The target was a phage head-tail adapter protein from Leptospira.

Target sequence: MSLTGVADSLKPFIRPVVYYKKLPKTKNLKGETVTTYADGITLDLPVTTVSTRQLIAMTEGMYTSEDRNFYQLGNALPIDYEDKFEFNGVKYIVSMIKDMTFEAGFIRYVCKKEIRKI

Starting antibody Fv, with heavy and light chains each numbered sequentially: VH: QVQLVQSGAEVKKPGASVKVSCKASGYTIDRYSLSWVRQAPGQGLEWMGVILYDDYTKYAQKLQGRVTMTTDTSTSTAYMELRSLRSDDTAVYYCARTFSGSFDVWGQGTTVTVSS VL: DIQMTQSPSSLSASVGDRVTITCRASEDIYISLSWYQQKPGKAPKLLIYAASYLHTGVPSRFSGSGSGTDFTLTISSLQPEDFATYYCQQFYGAYTFGQGTKLEIK

This is the structural model for those sequences.
Amino acid sequence: MSLTGVADSLKPFIRPVVYYKKLPKTKNLKGETVTTYADGITLDLPVTTVSTRQLIAMTEGMYTSEDRNFYQLGNALPIDYEDKFEFNGVKYIVSMIKDMTFEAGFIRYVCKKEIRKI
Amino acid sequence: QVQLVQSGAEVKKPGASVKVSCKASGYTIDRYSLSWVRQAPGQGLEWMGVILYDDYTKYAQKLQGRVTMTTDTSTSTAYMELRSLRSDDTAVYYCARTFSGSFDVWGQGTTVTVSS
Amino acid sequence: DIQMTQSPSSLSASVGDRVTITCRASEDIYISLSWYQQKPGKAPKLLIYAASYLHTGVPSRFSGSGSGTDFTLTISSLQPEDFATYYCQQFYGAYTFGQGTKLEIK
């Protein structure tokens, strides 16, 4: 299978998502270091579930079927660790980056579903 | 912070090999890809190849068969070996962290001189 | 391989001038292009990635634009420290650099 053919297989999974770039750490009014994010921008990129094969290959207990893969075709944006995606109102945090540019023509971001407290 | 520190200058004869090291600090070396780029005296930048997070390598066509790129995650060090050296391999050799196709962190460069 | 052609090869300008450097790709690379600044004896420094995104710590007088095959780097008000050689680099395929543009300040 060519690299173009592998990347093309992801096109049916293209969905609108909101991407949030993590900003440099700042301090709040209490002097605590906090992480903030830029305003979200809408992107169209493939989104897939974390498959059973992926879960078996990953460190046990680190990921679940509620986590998501997000993909970048063409390597256009500087998506990095701890950036966020929002899909169907749910936020996901970039936790693994699998750069497959020369193998498959894309970068795969394994993202953990953000857990809300309170 | 994030740093790439390269091994020292080398003087080689034609036909020899050179192995340049690049030690990463401030990040986990296998979380990003790493490229090697060279620059002959008075010339522009020439990409040599990349090693990805999973040790997959892609080399520039003109160097195919003469270059090997590896990483050792236990020492946080990348290596580039260029074999069968010629005088036109005289250059400054850089390692550079590859982030979404761009080179966001560069080593200081290693001068390799090939002369008879 | 995708060839990158920069124009001009060299350029002289005065402090305060608006400077534009162009880069043309031999095929459509979408926005998969970066710009670098290199001063003599130093490693290159990333300025712009993905055609238009400013790298952290780069002065706002630098900007990039374009998509497809034609790209520009603009310095809105040239400063004395901007004397350098500038390179574009594509990352759509196996990475390649333009030949460079030497900027001299008069």

All structures and changes in binding were predicted computationally, and none was confirmed by measurement.

In the first step, the heavy S100→A + light F91→Y variant was predicted to bind better than the starting design. Heavy A100 exchanged the serine's hydrogen bond to the target L77 backbone for packing against target P78. Light Y91 retained contact with target N75 and added packing and a hydrogen bond to the backbone at target A76, while light S32 lost its bond to target G74. Neither edit could be credited alone, and the pair became the working design.

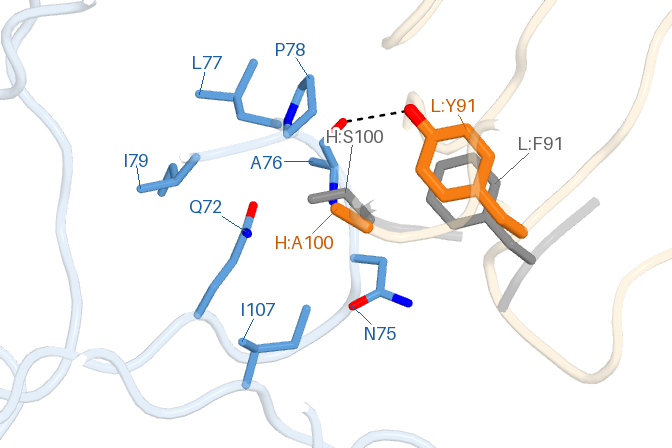
Heavy S100→A + light F91→Y near target N75 to I79, with old side chains in gray, new ones in orange and target residues in blue. The close-ups each come from a single predicted structure, whose polar contacts are dashed; the text counts only contacts that most of the models share.

Introducing heavy Y56→N + light Y91→V gave much looser predicted binding. Heavy Y56 had rested on target F102 and E103, whereas asparagine only grazed E103. Light V91 still met target N75 but lost A76, which light A50 now touched. Removing either aromatic ring could have been responsible.

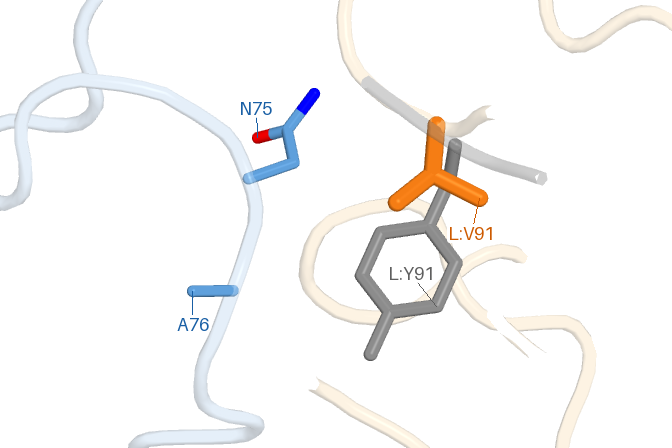
Light Y91→V beside target N75 and A76.

Heavy F99→Y was flagged by a steep fall in computed affinity. In CDR-H3, phenylalanine had packed against target P78, I79 and D80, and tyrosine kept P78 and D80. Its hydroxyl gained no hydrogen bond to the target, suggesting that a longer, more polar side chain fitted poorly here.

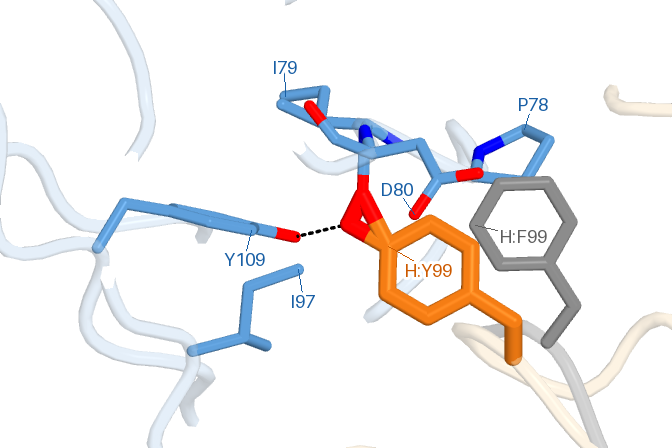
Heavy F99→Y among target P78, I79, D80 and I97.

For light G93→F, the direction of predicted binding was sharply downward. This CDR-L3 glycine had scarcely reached target F102. Phenylalanine met target L3 instead, and the pose shifted, with heavy W47 replacing heavy V50 and L52 against target F102. The loop may have needed glycine's compactness or backbone freedom.

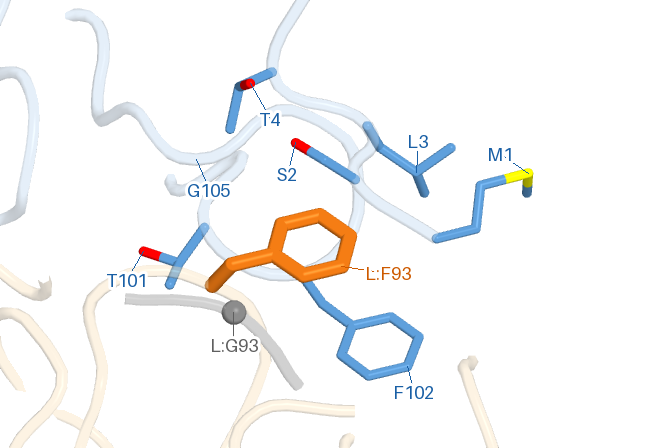
Light G93→F near target L3 and F102, with the old binder laid onto the new pose.

With light I31→L + light G93→S, the computed verdict was severe impairment. Light I31 had packed on target A76, but neither replacement held a steady contact, and a regained bond from light S32 to target G74 did not compensate. Altered branching at light 31 or the loss of glycine could have been the cause.

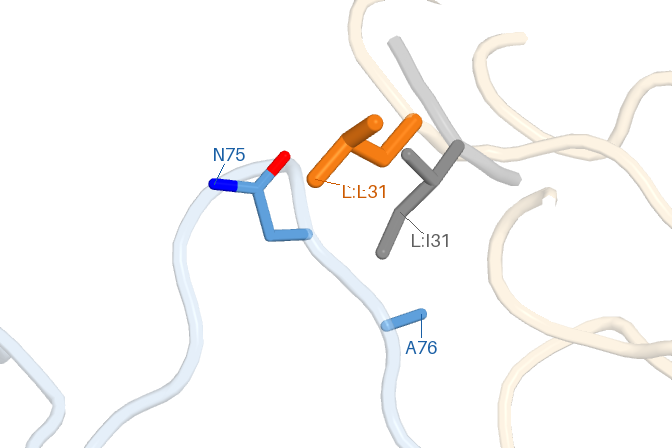
Light I31→L beside target N75 and A76.

The heavy Y32→R + light Y91→N variant performed far worse than the working design in prediction. Heavy Y32 had hydrogen-bonded to target D80 and packed on D80 and Y81, while light Y91 had covered target N75 and A76. No reliable pose emerged, so any pairing of arginine with the aspartate could not be assessed.

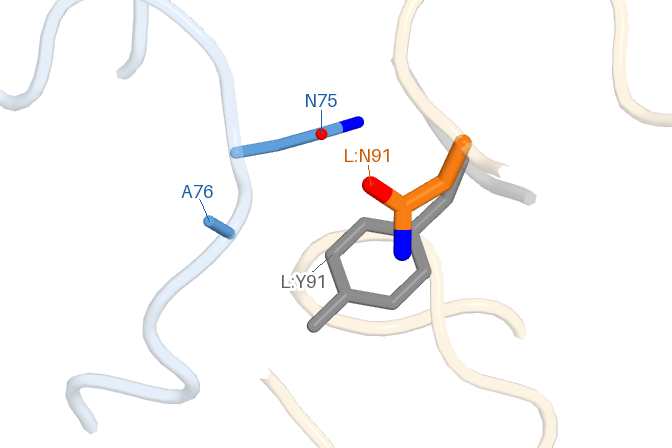
Light Y91→N with target N75 and A76.

Introducing heavy A100→S + light Y95→T loosened modelled binding. The restored serine left target P78 and hydrogen-bonded through its backbone to target D99. Light T95 still touched target F102, but the pose moved, separating heavy L52 from that ring and heavy Y53 from target D99. Threonine may have been too small to hold the earlier arrangement, although its effect was not isolated.

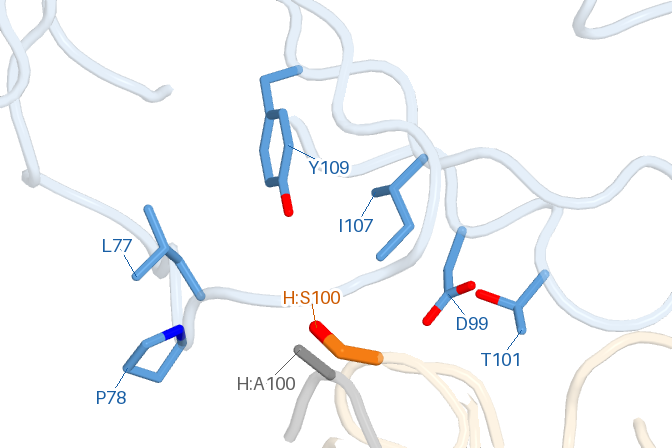
Heavy A100→S near target L77, P78 and D99.

Heavy R31→F + light G93→A registered a large drop in predicted affinity. Heavy R31 had packed on target Y81 and bonded to it through the backbone. The variant could not be placed with confidence, leaving the cause unresolved, though every replacement of light G93 so far had accompanied a loss.

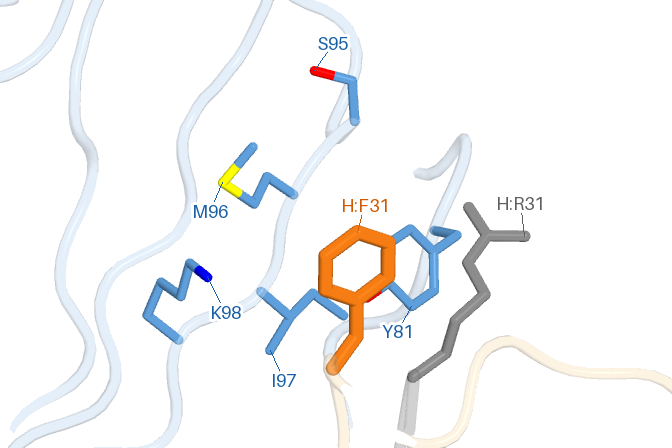
Heavy R31→F near target Y81, I97 and K98.

For heavy L52→R + heavy A100→R, computed binding moved strongly downward. The original residues had lain against target F102 and P78, respectively. No dependable pose was found, but long, charged side chains were plausibly ill suited to these nonpolar contacts.

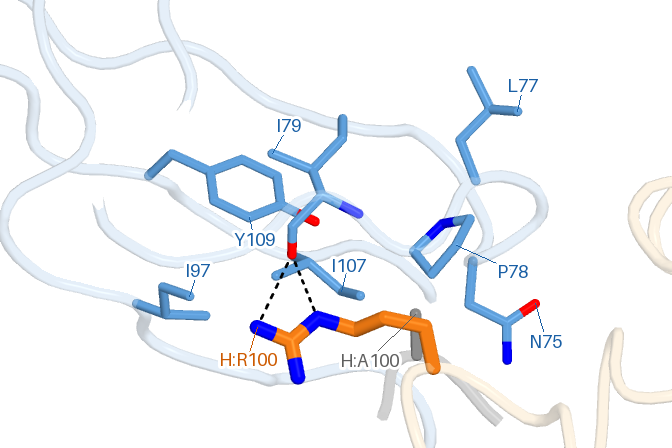
Heavy A100→R among target L77, P78, I79 and I97.

The predicted verdict on heavy R31→L + light S32→V was major impairment. Valine lacked the hydroxyl with which light S32, in the working design, bonded to the target N75 backbone, and leucine replaced the arginine lying against target Y81. With the pose uncertain, these effects could not be separated.

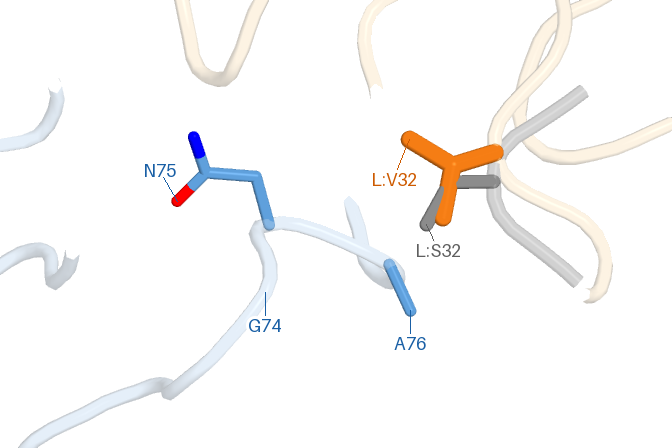
Light S32→V beside target G74, N75 and A76.

The heavy Y56→W + light S32→H variant was expected to bind far less well than the working design. Both edits enlarged contact residues, heavy 56 at target F102 and E103 and light 32 at the target N75 backbone. Crowding was a possible explanation, but there was no trustworthy pose in which to check it.

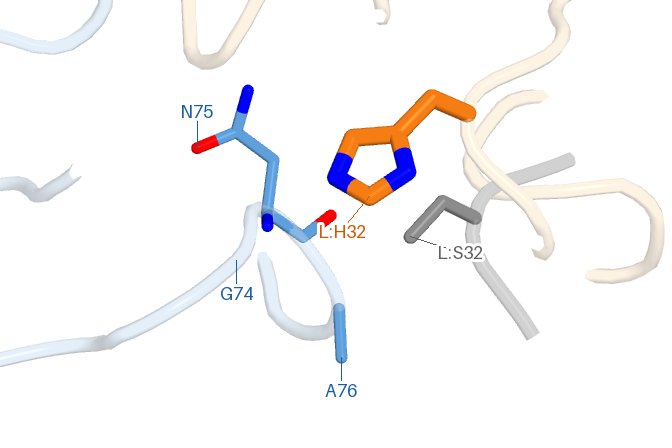
Light S32→H with target G74, N75 and A76.

Introducing heavy S33→K + heavy V50→A greatly weakened predicted binding. Heavy S33 had hydrogen-bonded to target D99, and heavy V50 had packed on target F102. The resulting pose was unreliable. Lysine, though opposite in charge to the aspartate, may have been too long, or alanine too short to support the ring.

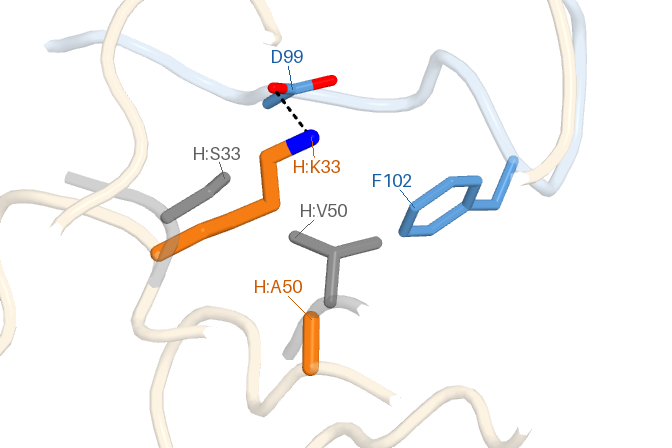
Heavy S33→K + heavy V50→A near target D99 and F102.

Light Y95→G was marked by lower computed affinity. Tyrosine had packed against target F102, which glycine hardly reached. The pose shifted as it had in the threonine variant, and new contacts from heavy K58, T98 and A100 did not offset losses at heavy L52 and Y53. This single edit suggested that the tyrosine ring helped seat target F102 between the chains.

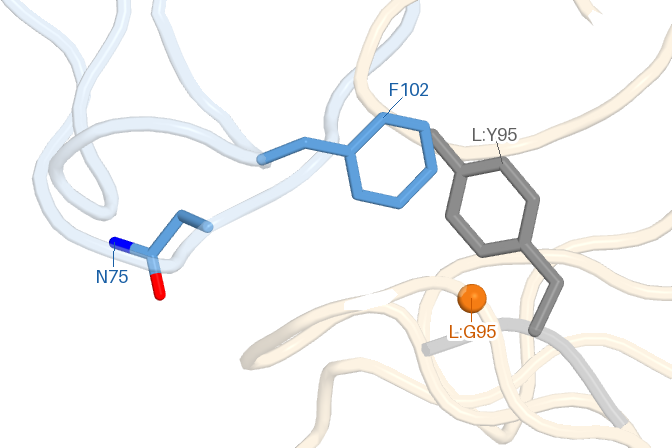
Light Y95→G near target N75 and F102.

For heavy S102→I + light A94→P, the predicted direction was upward. Heavy S102 had made no lasting contact, whereas isoleucine packed on target P78, which heavy A100 released. Light P94 pressed against target F102, which alanine had only brushed, and may also have stiffened CDR-L3. Both added nonpolar contact, so the credit could not be divided, and both entered the working design.

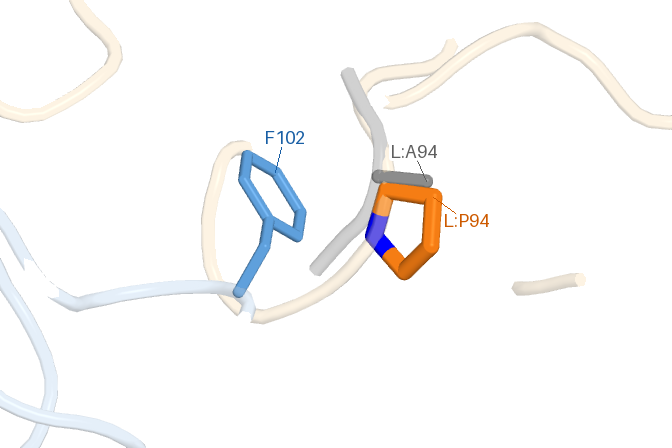
Light A94→P beside target F102.

With heavy Y32→I + heavy D54→Q, the modelled verdict was substantial impairment. Glutamine removed a negative charge near target E103 but made no steady contact, and isoleucine lost the tyrosine's hold on target D80 and Y81. Heavy Y27 bonded to target D80 and heavy D55 formed a salt bridge with target K98, yet losing the tyrosine probably outweighed these gains.

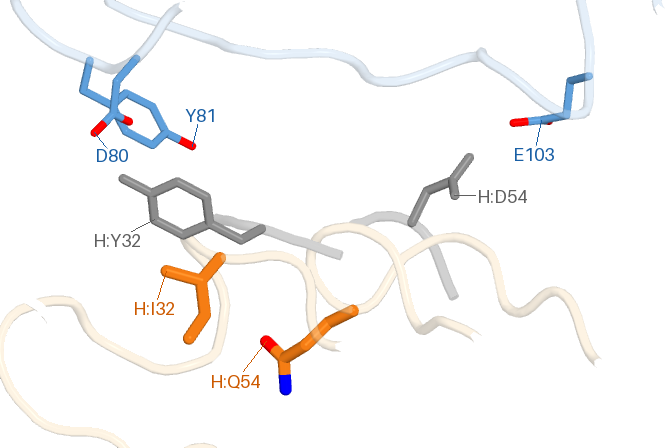
Heavy Y32→I + heavy D54→Q near target D80, Y81 and E103.

The heavy F99→L variant was predicted to outperform the working design and was carried forward. Leucine kept target P78 and D80, while light Y53 gained contact with target I41. Because leucine and tyrosine both lost target I79, that contact did not explain their opposite outcomes. A smaller nonpolar side chain may simply have settled more closely.

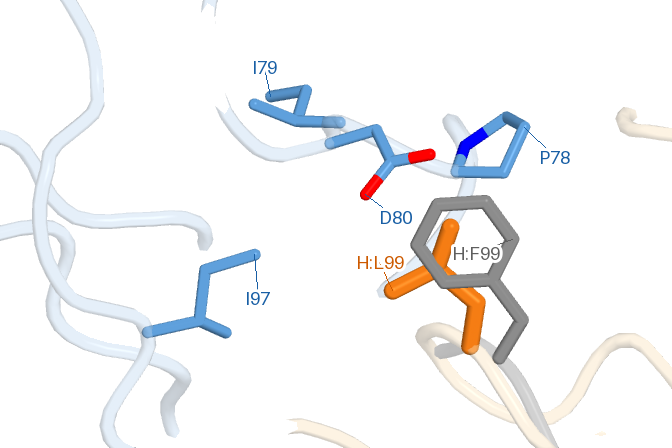
Heavy F99→L among target P78, I79, D80 and I97.

The best design overall combined heavy F99→L + heavy S100→A + heavy S102→I + light F91→Y + light A94→P. It had a confidently modelled interface and was predicted to bind far better than the starting antibody.

Final sequence: VH: QVQLVQSGAEVKKPGASVKVSCKASGYTIDRYSLSWVRQAPGQGLEWMGVILYDDYTKYAQKLQGRVTMTTDTSTSTAYMELRSLRSDDTAVYYCARTLAGIFDVWGQGTTVTVSS VL: DIQMTQSPSSLSASVGDRVTITCRASEDIYISLSWYQQKPGKAPKLLIYAASYLHTGVPSRFSGSGSGTDFTLTISSLQPEDFATYYCQQYYGPYTFGQGTKLEIK

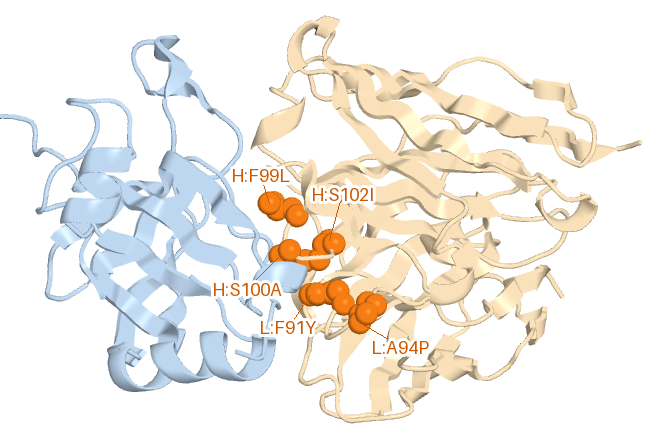
The whole final complex, with the target in pale blue, the binder in pale orange and side chains that differ from the start as orange spheres.

Taken together, the predictions favored a binder that gripped the target loop from N75 to Y81 and enclosed target F102. Along the loop, they favored nonpolar side chains at target P78 (heavy L99 and I102), a small residue at heavy 100, and light I31 against target A76. Hydrogen bonds came from light S32 and Y91 to the target backbone and from heavy Y32 to target D80, with heavy R31 alongside target Y81. Around target F102, they favored the aliphatic heavy V50 and L52 and the aromatic heavy Y56 and light Y95, with proline at light 94, although its contact did not persist in the final model. The clearest changes to avoid, each tested alone, were tyrosine at heavy 99, phenylalanine in place of light G93 and loss of the ring at light 95. Paired edits also argued, less decisively, against any other side chain at light 93, replacing the remaining contact tyrosines, or putting long, charged residues in place of short or nonpolar ones.